Client: The target is a ubiquitin-like domain-containing protein from Perkinsus, possibly just one domain: MGSPRSAMETVKLAASRLAEVRRHERASSPDPFKEASDAGRPSGSYCGSPDIPSKGKGTVKVTVTSDTAFDISASWTPTKGTKKSGSEAGVPYKYDTSTSDVTVTDTTKLQDLITKIGAPLKASDLAKLHYDGKNLHVVNLANFALTPC

The starting minibinder has 92 residues: NSSHSKRKELEKEIKKALKDIIEELIEAFKQQIEKMEQQEKRTAQQERKIEELIIYLRMLQELLRRAPSMSLQEIFDVIENAIEKFFRIMSQ

Folding the sequences together gives this model.
Amino acid sequence: MGSPRSAMETVKLAASRLAEVRRHERASSPDPFKEASDAGRPSGSYCGSPDIPSKGKGTVKVTVTSDTAFDISASWTPTKGTKKSGSEAGVPYKYDTSTSDVTVTDTTKLQDLITKIGAPLKASDLAKLHYDGKNLHVVNLANFALTPC
Amino acid sequence: NSSHSKRKELEKEIKKALKDIIEELIEAFKQQIEKMEQQEKRTAQQERKIEELIIYLRMLQELLRRAPSMSLQEIFDVIENAIEKFFRIMSQ
């Protein structure tokens, strides 16, 4: 009876804590197929700062906005040159629950982004991601990991 | 060998965290019921809300007793249902 917190606030906190415990349990599960079938698709935002030796450095943020689309923002700083930044909303994708693969179904917006920031990449380099239950990996950039942000 | 032991230790840790959550929910449900019962005159709708909260309080108390023998998924499901029902009852 000493808590100043209302019952409603307590139940809301309990729901948040339950979700955290469930994420911990799923991250430790020995059966990744069960986790993929239960709810193991990417959600929220994923960030990374890839470095391409002798060419430059980039930043990237992928934000999953729906079951079929994500937003992306990125920057590129060439080894000799100025940083350029850009973003694209509504990049279309398909998620394969059996493989945990994210496949961009129309790369036009990825190509536009690459052109805006002057990155030395092709749209195909960004068009396939793999979700391991925690991180999004950029398959064609040596599985570079984007981590929750 | 040690991988089996590590899995048992993880499940024990998760069940401990779930037990703490169940205990907090039990106290929250009790707090709400007590608050509503302190009114000298209650509407029929308030009486139905109290009755529903008591049902789920008893379910949480039974869950606390049975959790050591339940699967993690069963425990998650009962807790999630109780939370959902609390929000539903309070929004009526």

Where does it sit?

Consultant: Its helices 1 and 3 lie along a target helix, covering nonpolar A7, M8, V11, A14, L18 and V21. Structures and outcomes alike are computed, with nothing measured in a lab.

Client: What does the replacement I21L do in helix 1?

Consultant: It underperforms in silico. Leucine keeps isoleucine's contacts with target R17 and L18 and adds A14, so the contacts don't explain the decline.

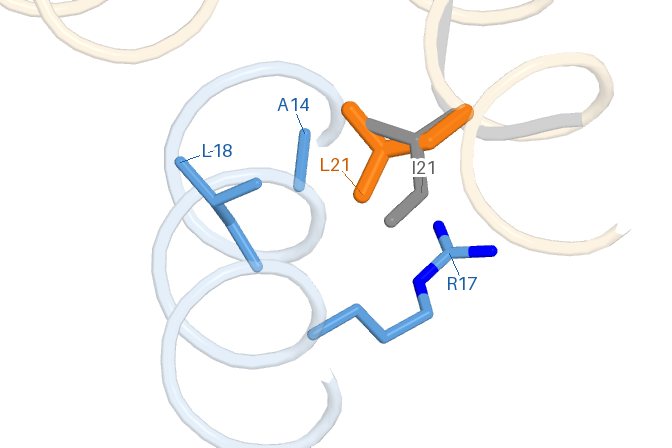
I21L beside target A14, R17 and L18, with the old side chain gray, the new orange and target residues blue. Dashes in these pictures mark polar contacts in a single prediction; the text goes by what most predictions agree on, which may be fewer bonds.

Client: And Q32L, further along?

Consultant: The calculation disfavors it. Glutamine only grazes target A7, whereas leucine rests against it. Added nonpolar contact is evidently no guarantee of improvement.

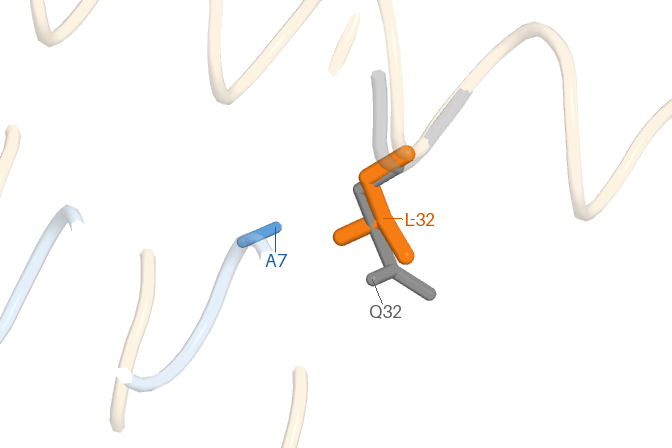
Q32L beside target A7.

Client: What about L10V, Q31K, F76L and I83Y together?

Consultant: This mutant underperforms badly, with no reliable placement. Originally, L10 meets target H24 and S28, Q31 hydrogen-bonds to target R5's backbone, F76 covers target L18, V21 and R22, and I83 meets target V11 and A15. Resizing three hydrophobic side chains may spoil the fit.

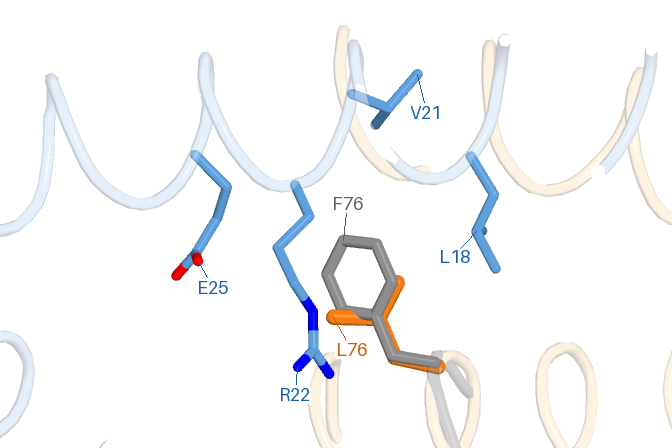
F76L laid onto the earlier pose, near target L18, V21 and R22.

Client: How do I21P, E24A, D77W and F86Y fare?

Consultant: They are strongly disfavored, and the docking is uncertain. Binder E24 and D77 had little contact to lose. Proline may disrupt helix 1, and tyrosine adds a hydroxyl where F86 meets nonpolar target A7, M8 and V11. Neither is tested alone.

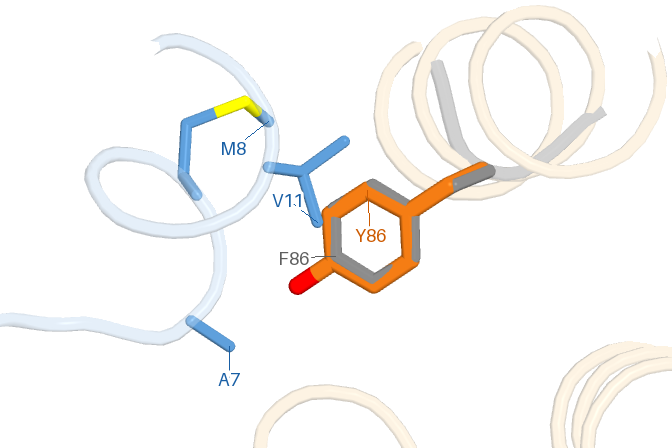
F86Y laid onto the earlier pose, near target A7, M8 and V11.

Client: And E34R, L72Q, E80D and F87R?

Consultant: They underperform by a wide margin, again without a dependable pose. Binder E34 and L72 are peripheral, but shortening E80 could weaken its salt bridge to target R22. Arginine also brings charge where F87 covers target M8, V11 and K12.

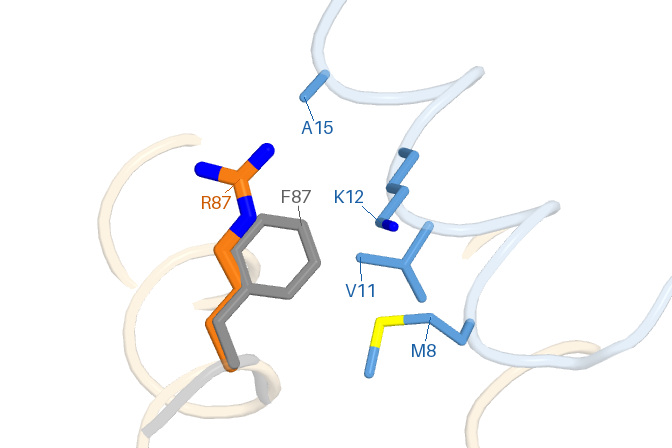
F87R laid onto the earlier pose, near target M8, V11 and K12.

Client: What comes of E24M, L25I, I75L and V78T?

Consultant: This mutant outperforms the start in silico and becomes the working design. Where glutamate only brushed the target, M24 lies against its T10, L13 and A14, plausibly extending the hydrophobic face. I25 keeps target A14 but loses V11, T78 newly reaches target A142, and position 75 still has no steady contact. The pose shifts, and binder E51 gains target P120. No single replacement can claim the credit.

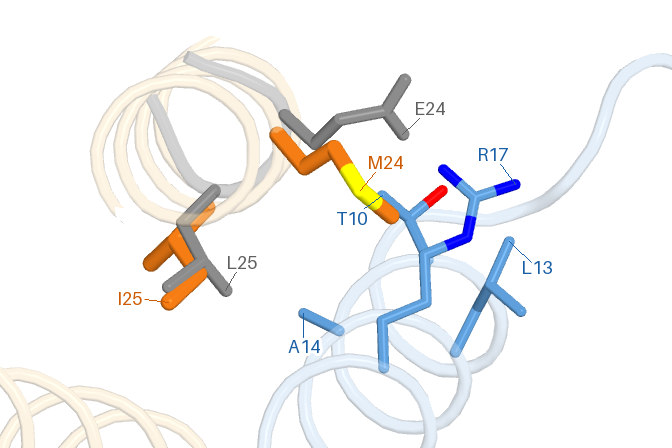
E24M and L25I beside target T10, L13, A14 and R17.

Client: What about E52M, in helix 2?

Consultant: The calculation favors it, so it joins the working design. Glutamate both touches target K122 and forms a salt bridge with it; methionine keeps only the packing. Perhaps lysine's hydrocarbon stem is a better partner here than its charged tip.

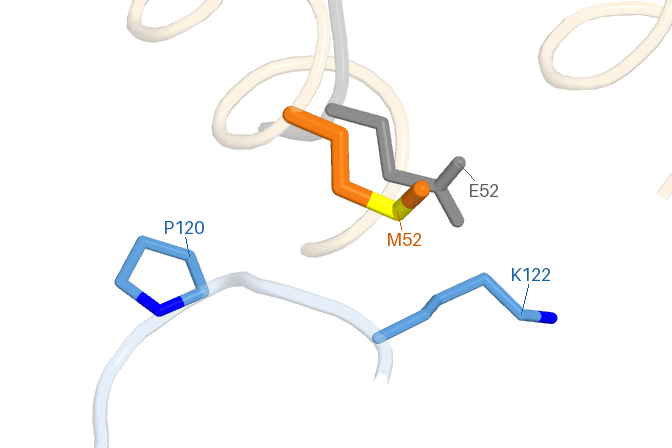
E52M beside target P120 and K122.

Client: And Q73Y, in helix 3?

Consultant: It underperforms sharply. Glutamine skims target R22, while tyrosine reaches target H130. Binder T78 and E80 gain contacts, but Q31, M52 and I54 lose target S6, K122 and K55, respectively. The ring may unsettle the wider interface.

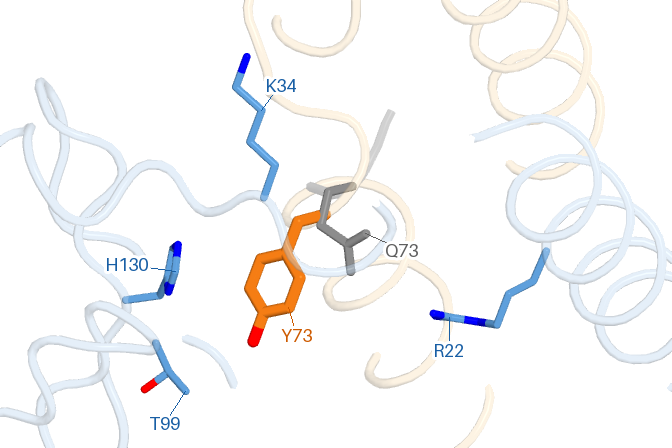
Q73Y with target R22, K34, T99 and H130.

Client: How about R48L, Q73W, F76N and I79F?

Consultant: The calculation heavily disfavors them and finds no convincing placement. Leucine cannot make R48's hydrogen bonds to the backbone of target A119 and L121. Asparagine replaces F76's broad ring over target L18, V21, R22 and E25, while I79, also on target L18, grows bulkier, as does position 73. Any could contribute.

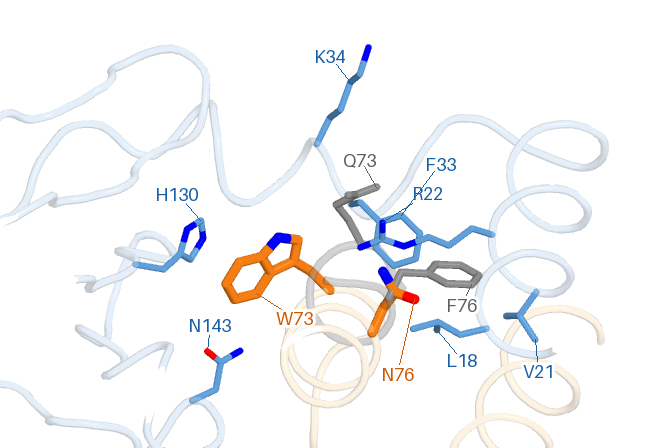
F76N and Q73W near target L18, V21, R22 and H130.

Client: What happens with I55F, Y56N, M59Q and F87L?

Consultant: This mutant underperforms greatly. Position 55 keeps target I52 but loses P120 and L121, and position 56 lets go of target L141 and A142. Position 59 trades target L141 and F144 for A142, while 87 retains only target M8. New polar contacts elsewhere apparently cannot replace that hydrophobic coverage.

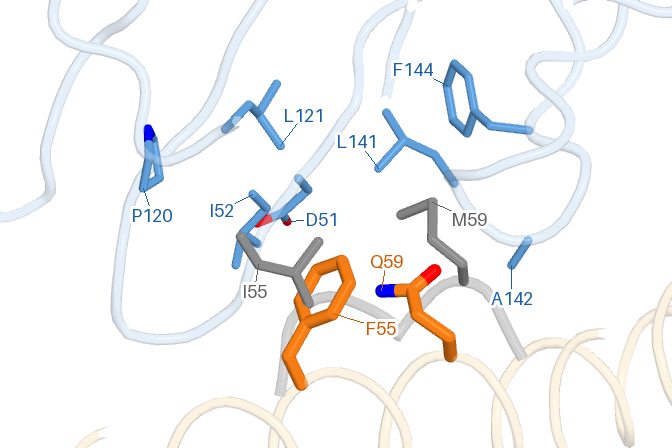
M59Q and I55F near target I52, P120, L121, L141 and F144.

Client: And E74D with S91A?

Consultant: The pair is favored by the calculation, and the working design takes both. Unlike glutamate, the shorter D74 hydrogen-bonds to target H130. Position 91 has no steady contact either way. The new bond is a plausible cause, though alanine could also stabilize the helix.

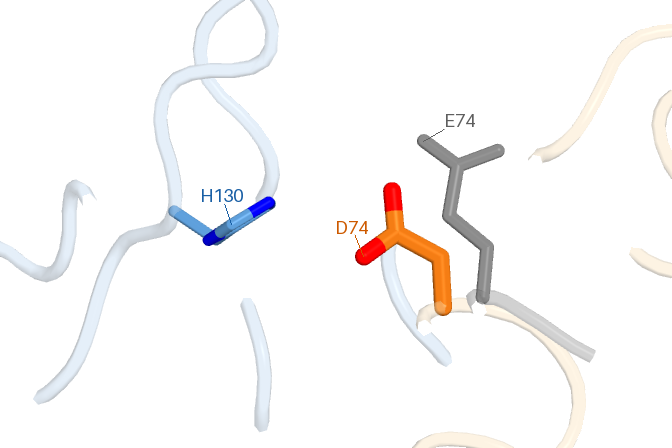
E74D beside target H130.

Client: What does K49Q do?

Consultant: It comes out about level, so K49 stays. Neither side chain holds a target contact, and binder R66 newly touching target F144 brings no clear benefit.

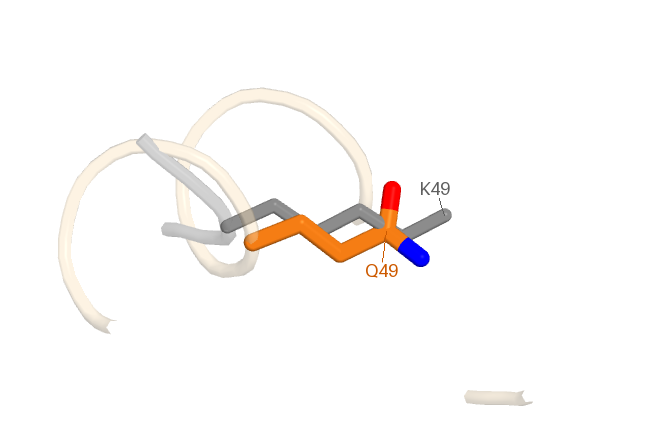
K49Q, with no target residue close enough to draw.

Client: What about A17E and M70E?

Consultant: In silico, they underperform severely. Position 17 still meets target V21, but now sets a charge against that nonpolar residue, probably at a cost. Position 70, in a loop, loses its faint touch on target N143. New hydrogen bonds to the backbone of target V139 and N140 don't compensate.

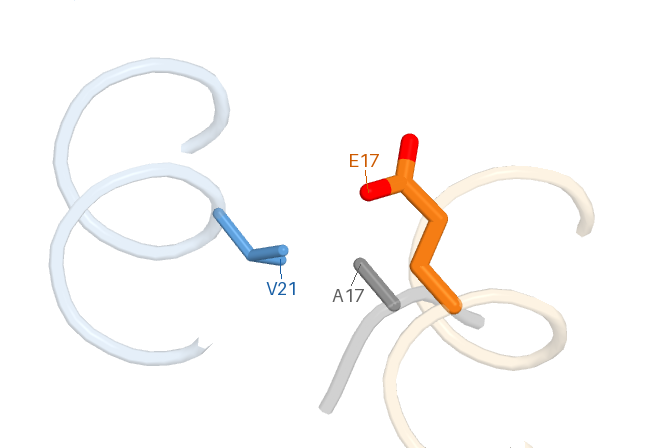
A17E beside target V21.

Client: And reverting with I25L?

Consultant: The calculation is essentially indifferent, and I25 remains. Leucine regains target V11 alongside A14. Both fit, suggesting that L25I was not what drove the earlier gain.

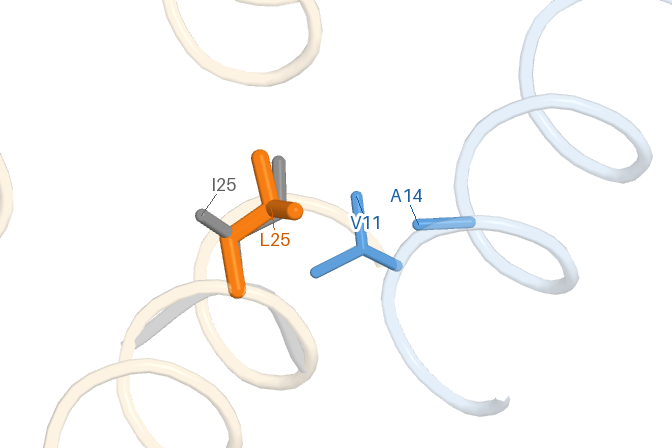
I25L beside target V11 and A14.

Client: How does Q31T fare?

Consultant: It performs about the same and is not adopted. Threonine keeps target A7 but loses S6 and the hydrogen bond to R5's backbone, so that bond looks dispensable.

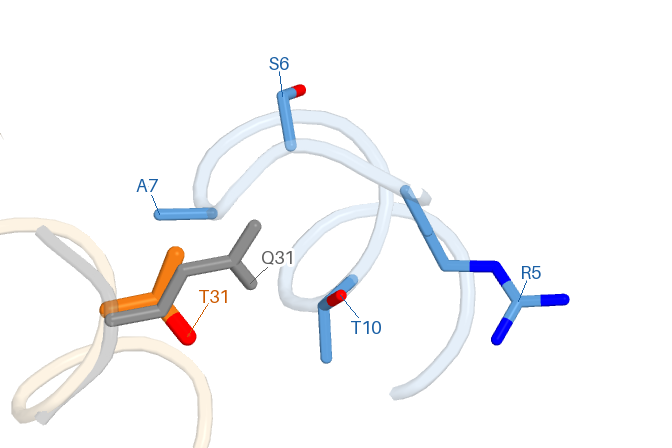
Q31T near target R5, S6, A7 and T10.

Client: What about I14Y, A17P, M59S and L60N?

Consultant: They are strongly disfavored. Y14 keeps target E25 and adds hydrogen bonds to target H24 and S28. P17 still touches target V21 but may distort helix 1. S59 loses target L141 and F144, and N60 loses a slight contact with target A142. The pose shifts, and binder L10, M52 and I54 also lose contacts.

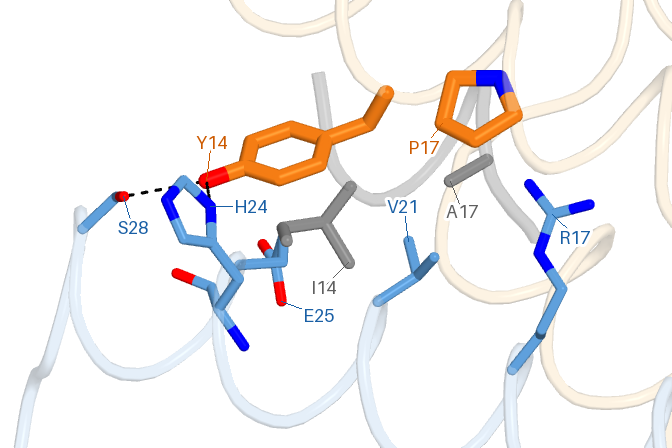
I14Y and A17P near target V21, H24, E25 and S28.

Client: Which design comes out best?

Consultant: The one carrying E24M, L25I, E52M, E74D, I75L, V78T and S91A. It far outperforms the start in silico, with a confidently predicted interface: NSSHSKRKELEKEIKKALKDIIEMIIEAFKQQIEKMEQQEKRTAQQERKIEMLIIYLRMLQELLRRAPSMSLQDLFDTIENAIEKFFRIMAQ

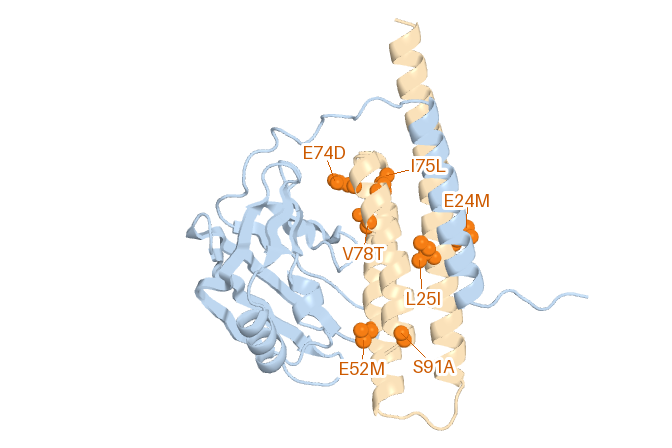
The final complex, with the target pale blue, the binder pale orange and side chains that differ from the start as orange spheres.

Client: So what does this target want from a binder?

Consultant: The predictions favor hydrophobic coverage of its helix: small A17 against target V21, aliphatic side chains at binder 21, 24, 25, 79 and 83, and phenylalanines at 76, 86 and 87. Binder helix 2 adds M52 on target K122, I55 on target I52, P120 and L121, and Y56 and M59 around target L141. Polar anchors include binder D74 to target H130 and binder E80 to target R22. Many of these preferences are inferred from contacts or grouped replacements.

The calculations argue against leucine at binder 21 or 32 and tyrosine at 73. Less directly, they discourage helical prolines and charged or polar replacements on the hydrophobic faces. Binder 25, 31 and 49 tolerate some variation, and an extra contact alone does not ensure better predicted binding.